# Designing a Nanobody Against a Fungal Lipid Transfer Protein

The target was a phosphatidylglycerol/phosphatidylinositol transfer protein from the fungal family Mortierellaceae, or possibly one domain of it.

Target sequence: MKFITAVAAFVLAAVANAQTQPTFTNCATGATDLVINSFSLSPYPLCIGQNVCATGNGQLSAPVTAGAKLNIVGKYLNRIVYTDAHDLCTLLGNQGHPCPVPVTLTSITACVLVKTTAPAGIPVQLQISATNGNGHVLFCQSANGVLAQNC

The site comprised the target's strand residues Tyr76 and Arg79 through Thr83, together with loop residues Lys115 through Pro119 and Ile122. It offered nonpolar surface flanked by positive charges. The binder was a 125-residue nanobody, numbered sequentially rather than by an antibody convention.

Starting nanobody: QVQLQESGGGLVQAGGSLRLSCAASGRTDELFAVGWFRQAPGKEREFVATINLLFPGTYYTDSVKGRFTISRDNAKNTVYLQMNSLKPDDTAVYYCAAPEEPPDDFEDEESYDYWGQGTQVTVSS

Structure prediction before any mutation:
Amino acid sequence: MKFITAVAAFVLAAVANAQTQPTFTNCATGATDLVINSFSLSPYPLCIGQNVCATGNGQLSAPVTAGAKLNIVGKYLNRIVYTDAHDLCTLLGNQGHPCPVPVTLTSITACVLVKTTAPAGIPVQLQISATNGNGHVLFCQSANGVLAQNC
Amino acid sequence: QVQLQESGGGLVQAGGSLRLSCAASGRTDELFAVGWFRQAPGKEREFVATINLLFPGTYYTDSVKGRFTISRDNAKNTVYLQMNSLKPDDTAVYYCAAPEEPPDDFEDEESYDYWGQGTQVTVSS
């Protein structure tokens, strides 16, 4: 039995939940105050009408300050089918990190409700972005094939 | 950017039927949903029914379930409210409405940005 076959079987089983995660990529067109190394959603698939938490790991070059905003846009076949907006400092404060968030923090989590108007069972292109309180782009992350379901 | 025009209101006896129409014009290719609301004299405006124009989905307030049916023309510019088994309590001005962006709640009138002028429905006993 070749080693590669046994390792592939165990890796697929061990990473099955991670492999169902949508792949997020940077969508910012310039400098950002947060450089993200990894970005994930929990739970996934999304449950309509329940909370989802997004975790970004990376490095800040400026503190996250009051007035920071989080925006969520979902598209299907180039049509906007979902929007949401939040005060980011409120969300971060709820996670124990009130603004100003220092540049030393490397893992940032924000939790939001998946609104009841979210479409079920279709692959949505999801864009999650934020502006910092200083007016700079904080981050932009985009993924294709994001699924929501009735749970 | 979107204009809505209701028609089909009138006087009808209890137990009768009426079909309302909501014609949309302007930038209708971006409509997410069309809903019907009604306001009886001296009352707050209340949700009646909404149809999602992008995905399967119809939503009704409990008092009209089984009696009212919301539907659309295949041309996608007109939404209908078929009202059967009408009761005097259905007497109101009926408005159609549409959101600019995907709404937070289909039943919440504050999620709707474009409104028609209204059409009177009167159900006599």
């Amino acid at each position: 039995m070749k080693f590669i076959t046994a390792v592939a079987a165990f890796v697929l089983a061990a990473v099955a939940n991670a492999q169902t995660q949508p792949t997020f990529t940077n969508c910012a067109t310039g400098a950002t105050d947060l450089v993200i190394n990894s970005f994930s959603l929990s739970p996934y698939p999304l449950c309509i009408g329940q909370n989802v938490c997004a975790t970004g790991n990376g490095q800040l070059s400026a503190p996250v300050t009051a007035g920071a905003k989080l925006n969520i846009v979902g598209k299907y076949l180039n049509r906007i089918v979902y929007t949401d907006a939040h005060d980011l400092c409120t969300l971060l404060g709820n996670q124990g990190h009130p603004c100003p968030v220092p540049v030393t923090l490397t893992s940032i989590t924000a939790c939001v409700l998946v609104k009841t108007t979210a479409p079920a069972g279709i692959p949505v292109q999801l864009q999650i972005s934020a502006t910092n309180g200083n007016g700079h782009v904080l981050f932009c992350q985009s993924a294709n094939g994001v699924l929501a379901q009735n749970c | 950017q979107v204009q809505l025009q209701e028609s089909g209101g009138g006087l009808v006896q209890a137990g009768g039927s009426l079909r309302l129409s909501c014609a949309a014009s302007g930038r209708t290719d971006e409509l997410f949903a069309v809903g019907w609301f009604r306001q009886a004299p001296g009352k707050e405006r209340e949700f009646v029914a909404t149809i999602n124009l992008l995905f399967p989905g119809t939503y009704y307030t409990d008092s009209v379930k089984g009696r009212f049916t919301i539907s659309r023309d295949n041309a996608k510019n007109t939404v209908y409210l078929q009202m059967n088994s009408l009761k005097p309590d259905d007497t109101a001005v009926y408005y159609c409405a549409a959101p600019e962006e995907p709404p937070d709640d289909f039943e919440d009138e504050e999620s709707y940005d474009y409104w028609g002028q209204g059409t009177q429905v009167t159900v006599s006993s």

All three of its binding loops, CDR1, CDR2 and CDR3, reached the site. Each trial altered the best design so far, called the parent, and was compared with it. All structures were predicted and all outcomes computed from their interfaces, with nothing measured.

## 1. Position 106

Asparagine in place of Phe106, in CDR3, ranked about level with the parent. The phenylalanine ring had rested against the target's Thr117. The variant could not be placed reliably on the target, so the level ranking was weak evidence that a small polar group could substitute. The starting design remained the parent.

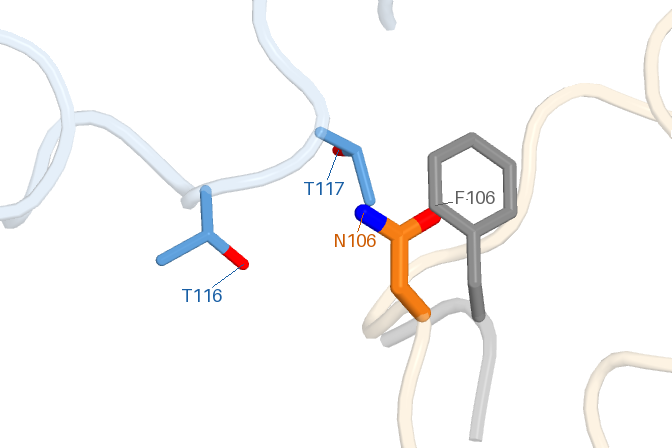
Asparagine (orange) in place of Phe106 (gray), with the target's Thr116 and Thr117 (blue). Each close-up shows one of several predicted models, with close polar atoms joined by dashes; some don't hold up in repeat predictions, and the text doesn't count them.

## 2. Position 54

Tryptophan in place of Leu54, in CDR2, ranked worse. Leucine had lain against the target's Arg79, whose long side chain offers nonpolar surface below its charged tip. The rigid indole may have been awkward to fit there, but the variant's position was too uncertain to tell. Leucine stayed.

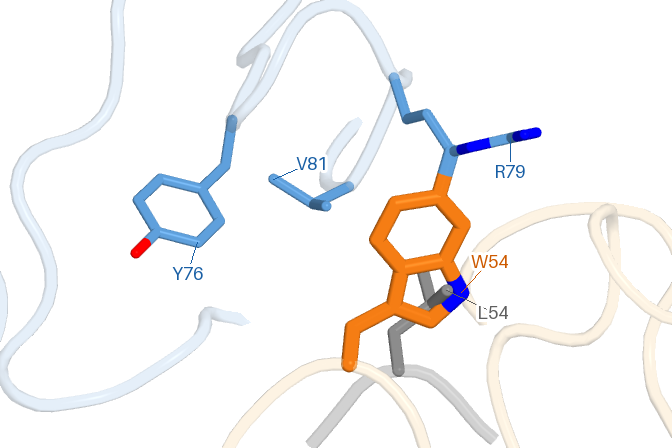
Tryptophan in place of Leu54, with the target's Tyr76, Arg79 and Val81.

## 3. Positions 103 and 104

Lysine in place of Pro103 and threonine in place of Asp104, both in CDR3, gave a predicted loss. Proline had contacted the target's Thr117 and hydrogen-bonded to it through the backbone, while aspartate had formed a salt bridge with the target's Lys115. The replacements removed a backbone constraint and a complementary charge, and added a positive one. Any of these could have mattered, and no dependable complex emerged. Neither replacement was kept.

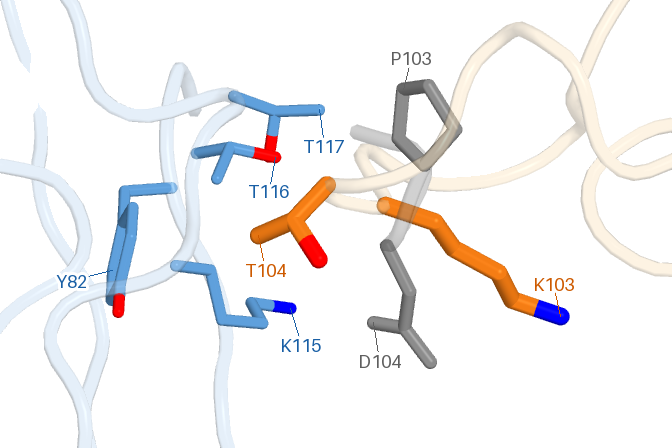
Lysine in place of Pro103 and threonine in place of Asp104, overlaid on the parent's pose, with the target's Tyr82, Lys115, Thr116 and Thr117.

## 4. Position 52

With valine in place of Asn52, in CDR2, the design ranked far higher. Neither residue touched the target consistently, but the binder's nearby Leu54 now reached the target's Val81. Valine branches close to the backbone and restricts its conformation, so it may have helped shape the loop for contact. This variant became the parent.

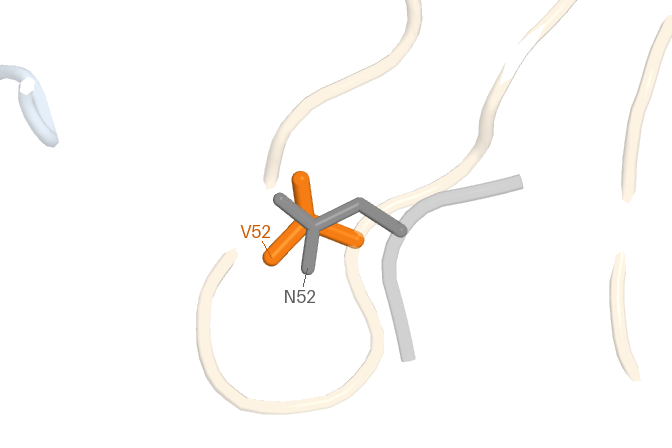
Valine in place of Asn52, with no target residue close enough to be drawn.

## 5. Position 54

Isoleucine in place of Leu54 ranked better. Both isomers lay against the target's Arg79 and Val81. Elsewhere, the binder's Phe55 gained contact with the target's Tyr76, while its Pro102 lost contact with the target's Tyr82. Since size and hydrophobicity scarcely changed, the benefit probably came from shape, with the shifted branch seating CDR2 differently. Ile54 joined Val52 in the parent.

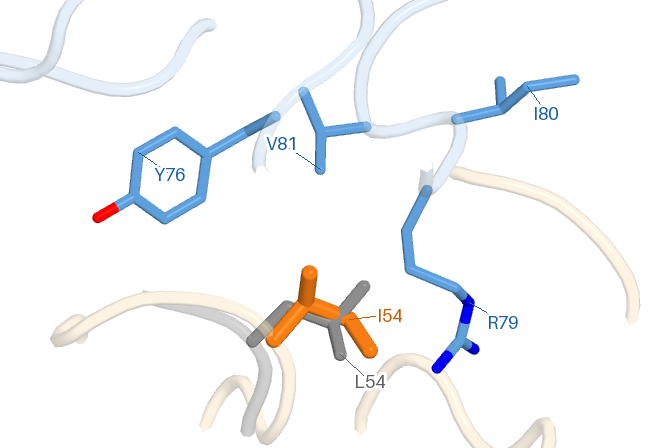
Isoleucine in place of Leu54, with the target's Tyr76, Arg79, Ile80 and Val81.

## 6. Position 104

Lysine in place of Asp104 brought a large predicted loss. Aspartate had both rested against the target's Lys115 and paired with its charge. Reversing that charge plausibly turned attraction into repulsion, although the variant had no trustworthy placement to confirm it. The parent kept its aspartate.

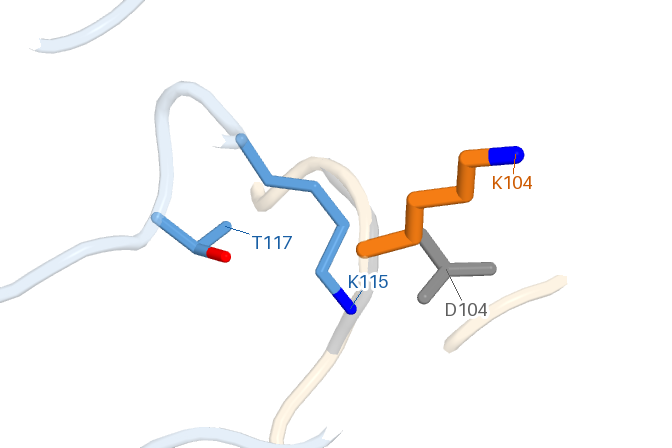
Lysine in place of Asp104, overlaid on the parent's pose, with the target's Lys115 and Thr117.

## 7. Positions 32 and 102

Serine in place of Phe32, in CDR1, and alanine in place of Pro102, in CDR3, ranked far lower. Both original rings had met the target's Val81, and proline had also covered its Ile80. The smaller replacements presumably left this hydrophobic stretch less well buried. The variant's arrangement on the target was unresolved, and the loss could not be divided between the replacements. Both were discarded.

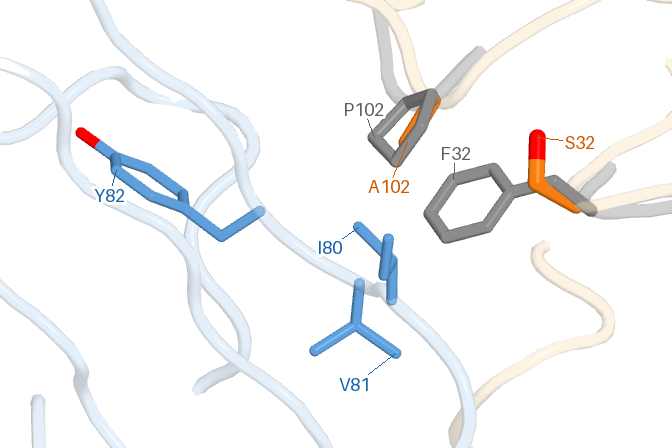
Serine in place of Phe32 and alanine in place of Pro102, overlaid on the parent's pose, with the target's Ile80, Val81 and Tyr82.

## 8. Position 106

Isoleucine in place of Phe106 ranked far worse. The flat ring that had leaned on the target's Thr117 gave way to a branched aliphatic group, and the complex could no longer be modelled with confidence. Asparagine had cost little in an earlier parent, so loss of the ring alone was not a sufficient explanation. Phe106 was retained.

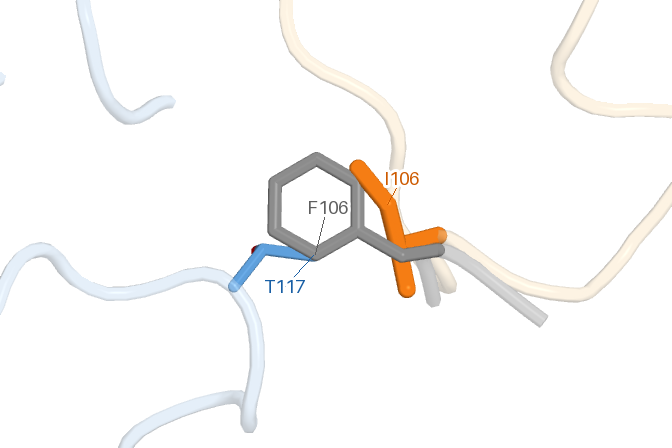
Isoleucine in place of Phe106, with the target's Thr117.

## 9. Positions 55 and 99

Tyrosine in place of Phe55, in CDR2, and methionine in place of Pro99, in CDR3, produced a predicted gain. Tyrosine added a hydroxyl while preserving the ring's contacts with the target's Tyr76, Val81, Pro119 and Ile122. Position 99 made no consistent target contact before or after, though removing a proline can relax a loop.

The binder's Pro102 regained the target's Tyr82, and Asp104 lost its close packing against the target's Lys115 but kept the salt bridge. Neither replacement could be credited separately, and both passed into the new parent.

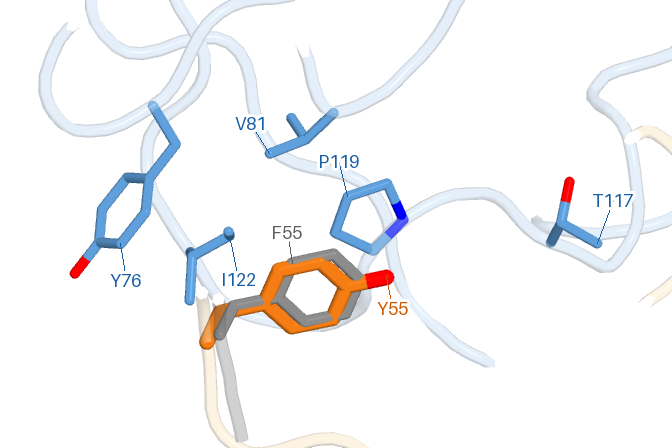
Tyrosine in place of Phe55, with the target's Tyr76, Val81, Thr117, Pro119 and Ile122.

## 10. Position 55

Alanine in place of Tyr55 left the ranking essentially unchanged. Its methyl group still met the target's Tyr76 but no longer reached Val81, Pro119 or Ile122. The binder's neighboring Pro56 picked up the contact with Ile122, which may have partly compensated. A side chain with broad contacts thus proved dispensable in the model. With no gain, the parent kept Tyr55.

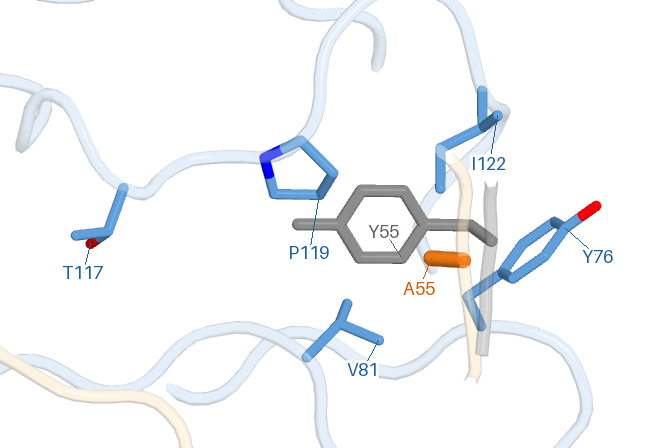
Alanine in place of Tyr55, with the target's Tyr76, Val81, Thr117, Pro119 and Ile122.

## 11. Position 55

Leucine in place of Tyr55 ranked far lower. It held the target's Val81, Pro119 and Ile122 but lost Tyr76, the reverse of alanine's pattern. The binder's Asp104 again lay against the target's Lys115, yet also approached the like charge of the target's Asp84. The comparison suggested that meeting Tyr76 mattered more here than supplying hydrophobic bulk. The parent stood.

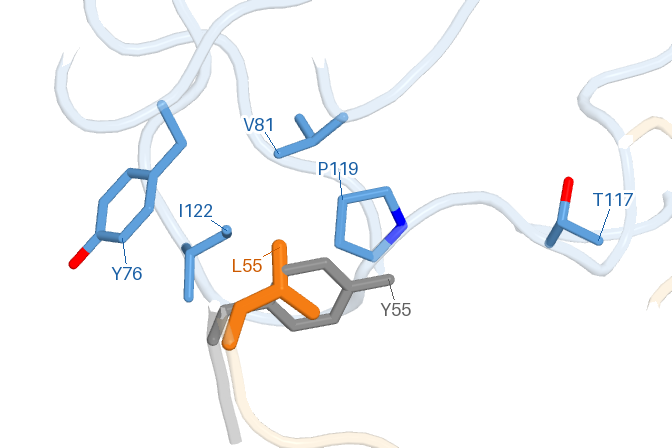
Leucine in place of Tyr55, with the target's Tyr76, Val81, Thr117, Pro119 and Ile122.

## 12. Positions 54 and 55

Glutamate in place of Ile54, combined with leucine in place of Tyr55, gave a large predicted loss. Although opposite in charge to the target's Arg79, glutamate only grazed it and gave up Val81. Leucine kept the target's Val81 and Pro119 but missed Tyr76 and Ile122, and the binder's Asp104 again lay against Lys115 and near Asp84 of the target. Leucine alone had already ranked far worse, so glutamate's share was unclear. Neither was adopted.

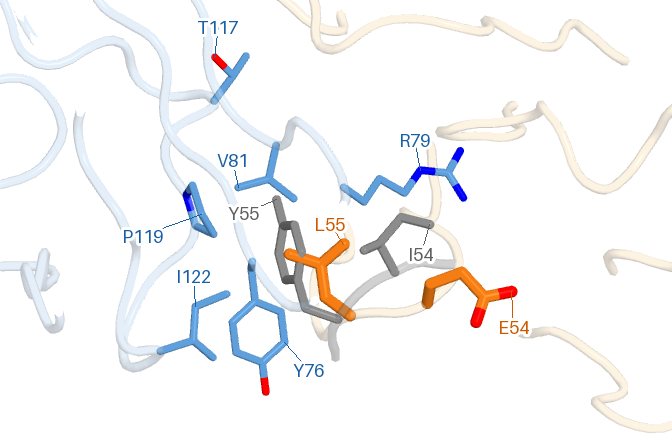
Glutamate in place of Ile54 and leucine in place of Tyr55, with the target's Tyr76, Arg79, Val81, Thr117, Pro119 and Ile122.

## 13. Positions 54 and 106

Phenylalanine in place of Ile54 and glycine in place of Phe106 ranked far worse. The new ring maintained isoleucine's contacts with the target's Arg79 and Val81, whereas glycine made only marginal contact with the target's Thr117. Lost packing and a looser CDR3 were possible causes, but the effects were not separated. The parent was unchanged.

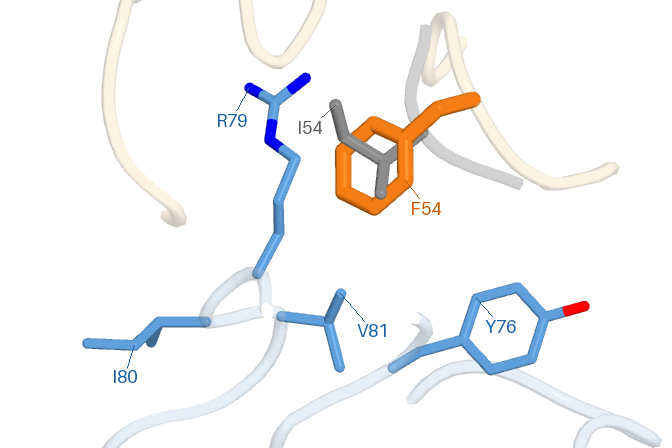
Phenylalanine in place of Ile54, with the target's Tyr76, Arg79, Ile80 and Val81.

## 14. Positions 54 and 106

Phenylalanine in place of Ile54, this time with arginine in place of Phe106, ranked lower. Phe54 reached the target's Tyr76 and Leu77 as well as Arg79 and Val81. Arginine preserved the contact with the target's Thr117 and hydrogen-bonded to the backbone of its Thr116.

The loss was smaller than with glycine, suggesting that a side chain reaching Thr117 helped in this setting. The added contacts did not explain why the variant still trailed the parent, and it was set aside.

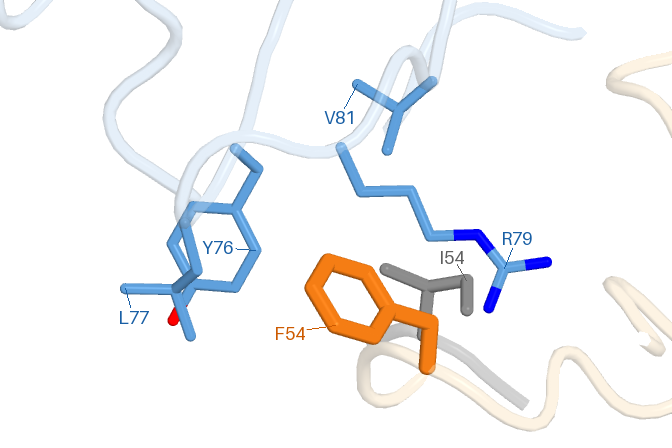
Phenylalanine in place of Ile54, with the target's Tyr76, Leu77, Arg79 and Val81.

## 15. Positions 54 and 55

A large predicted loss came with tyrosine in place of Ile54 and methionine in place of Tyr55. Tyr54 kept the target's Arg79 but lost Val81. Flexible Met55 met only Val81, giving up Tyr76, Pro119 and Ile122. The binder's Asp104 regained close contact with the target's Lys115, apparently too little to offset CDR2's reduced coverage of the nonpolar surface. The pair was dropped.

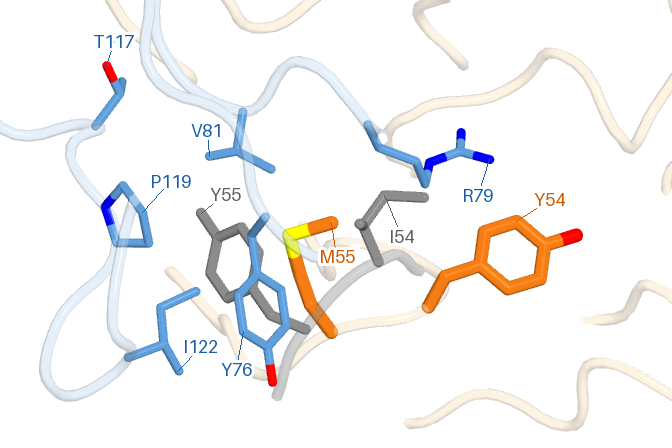
Tyrosine in place of Ile54 and methionine in place of Tyr55, with the target's Tyr76, Arg79, Val81, Thr117, Pro119 and Ile122.

## 16. Position 104

Arginine in place of Asp104 ranked worse. The salt bridge disappeared, and arginine merely brushed the target's Ala85, Lys115 and Thr117. The binder's Pro103 also lost its backbone hydrogen bond to Thr117, and Ile54 lost the target's Val81. Together with the lysine result, this suggested that the site preferred a negative charge here and that reversing it disturbed distant contacts. Asp104 remained.

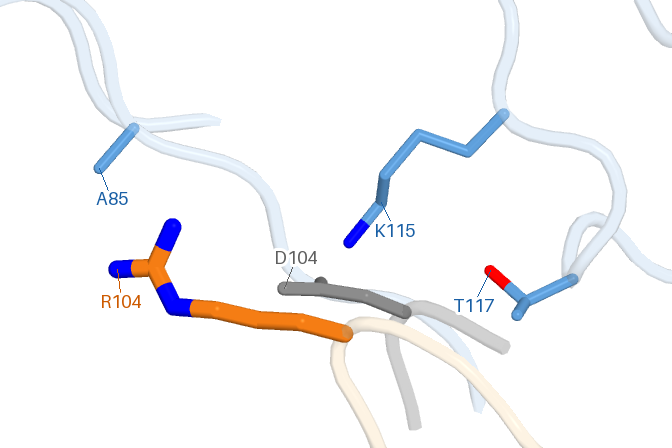
Arginine in place of Asp104, with the target's Ala85, Lys115 and Thr117.

## 17. Position 32

The design with valine in place of Phe32 ranked lower. The shorter side chain lost the target's Val81 and only skimmed its Arg79. The binder's Tyr55 gained a hydrogen bond to the backbone of the target's Thr117, while Pro102 lost the target's Tyr82. Hydrophobicity seemed insufficient at position 32 without the ring's reach. The parent kept phenylalanine.

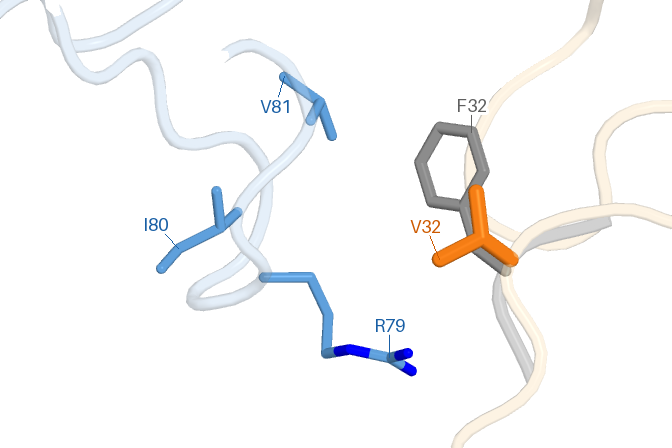
Valine in place of Phe32, with the target's Arg79, Ile80 and Val81.

## 18. Positions 55 and 106

Arginine in place of Tyr55 and isoleucine in place of Phe106 ranked about the same as the parent. Arginine lay along the target's Tyr76, Val81 and Pro119 and hydrogen-bonded to the backbone of Thr117, which Ile106 touched only lightly. The binder's Pro56 took over the contact with the target's Ile122, and Pro103 settled against Thr117.

Isoleucine alone had ranked far worse in an earlier parent, so arginine or the changed background may have compensated. The binder's Asp104 also neared the target's Asp84, suggesting that this approach alone did not account for the losses with Leu55. The parent was retained.

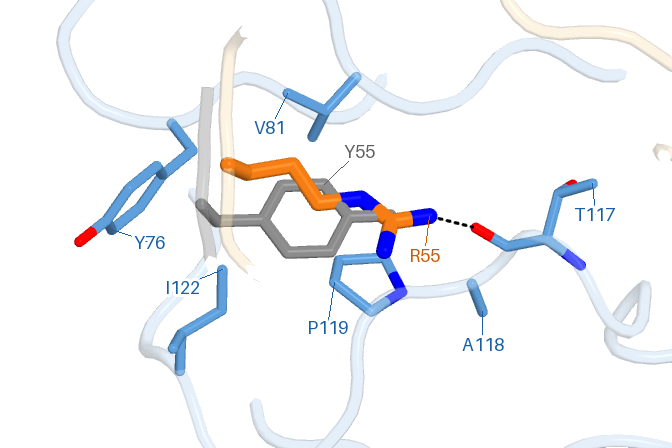
Arginine in place of Tyr55, with the target's Tyr76, Val81, Thr117, Ala118, Pro119 and Ile122.

## The final design

The best design came from trial 9 and carried Val52, Ile54, Tyr55 and Met99. It ranked far higher than the starting nanobody, and its interface was predicted with confidence.

Final nanobody: QVQLQESGGGLVQAGGSLRLSCAASGRTDELFAVGWFRQAPGKEREFVATIVLIYPGTYYTDSVKGRFTISRDNAKNTVYLQMNSLKPDDTAVYYCAAMEEPPDDFEDEESYDYWGQGTQVTVSS

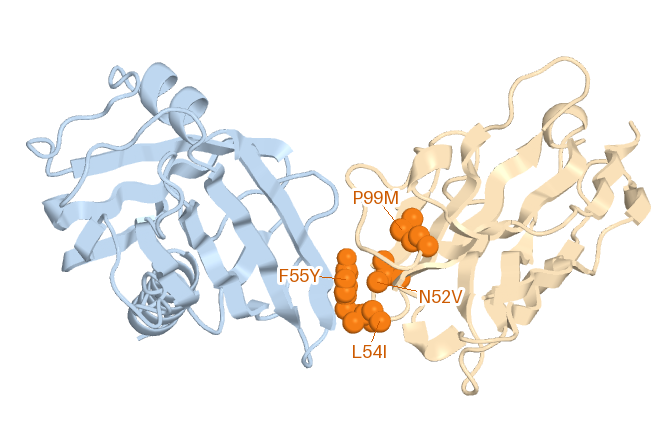
The whole final complex, with the target pale blue, the binder pale orange and the side chains that differ from the start as orange spheres.

## What the target asks of a binder

The predictions favored nonpolar coverage around the target's Val81, supplied by the binder's Phe32, Ile54, Tyr55 and Pro102. Position 32 did best with a far-reaching ring and position 54 with compact, branched isoleucine. Valine at 52 helped without steady target contact, while Met99 and Pro102 were never tested alone. Position 55 accepted tyrosine, alanine and, in combination, arginine, all of which met the target's Tyr76.

Around this patch, the models favored a negative charge at binder position 104 opposite the target's Lys115, and backbone hydrogen bonds from Leu31 to the target's Arg79 and from Pro103 to its Thr117. Phenylalanine was the safest choice at 106, beside Thr117, although tolerance there varied with context.

The predictions argued against a positive charge at 104, a smaller residue at 32 and leucine at 55. Every variant with an aromatic residue or glutamate at 54 also ranked lower, though most carried a second replacement. Overall, they favored well-seated loops and a complementary charge over added bulk or more numerous contacts.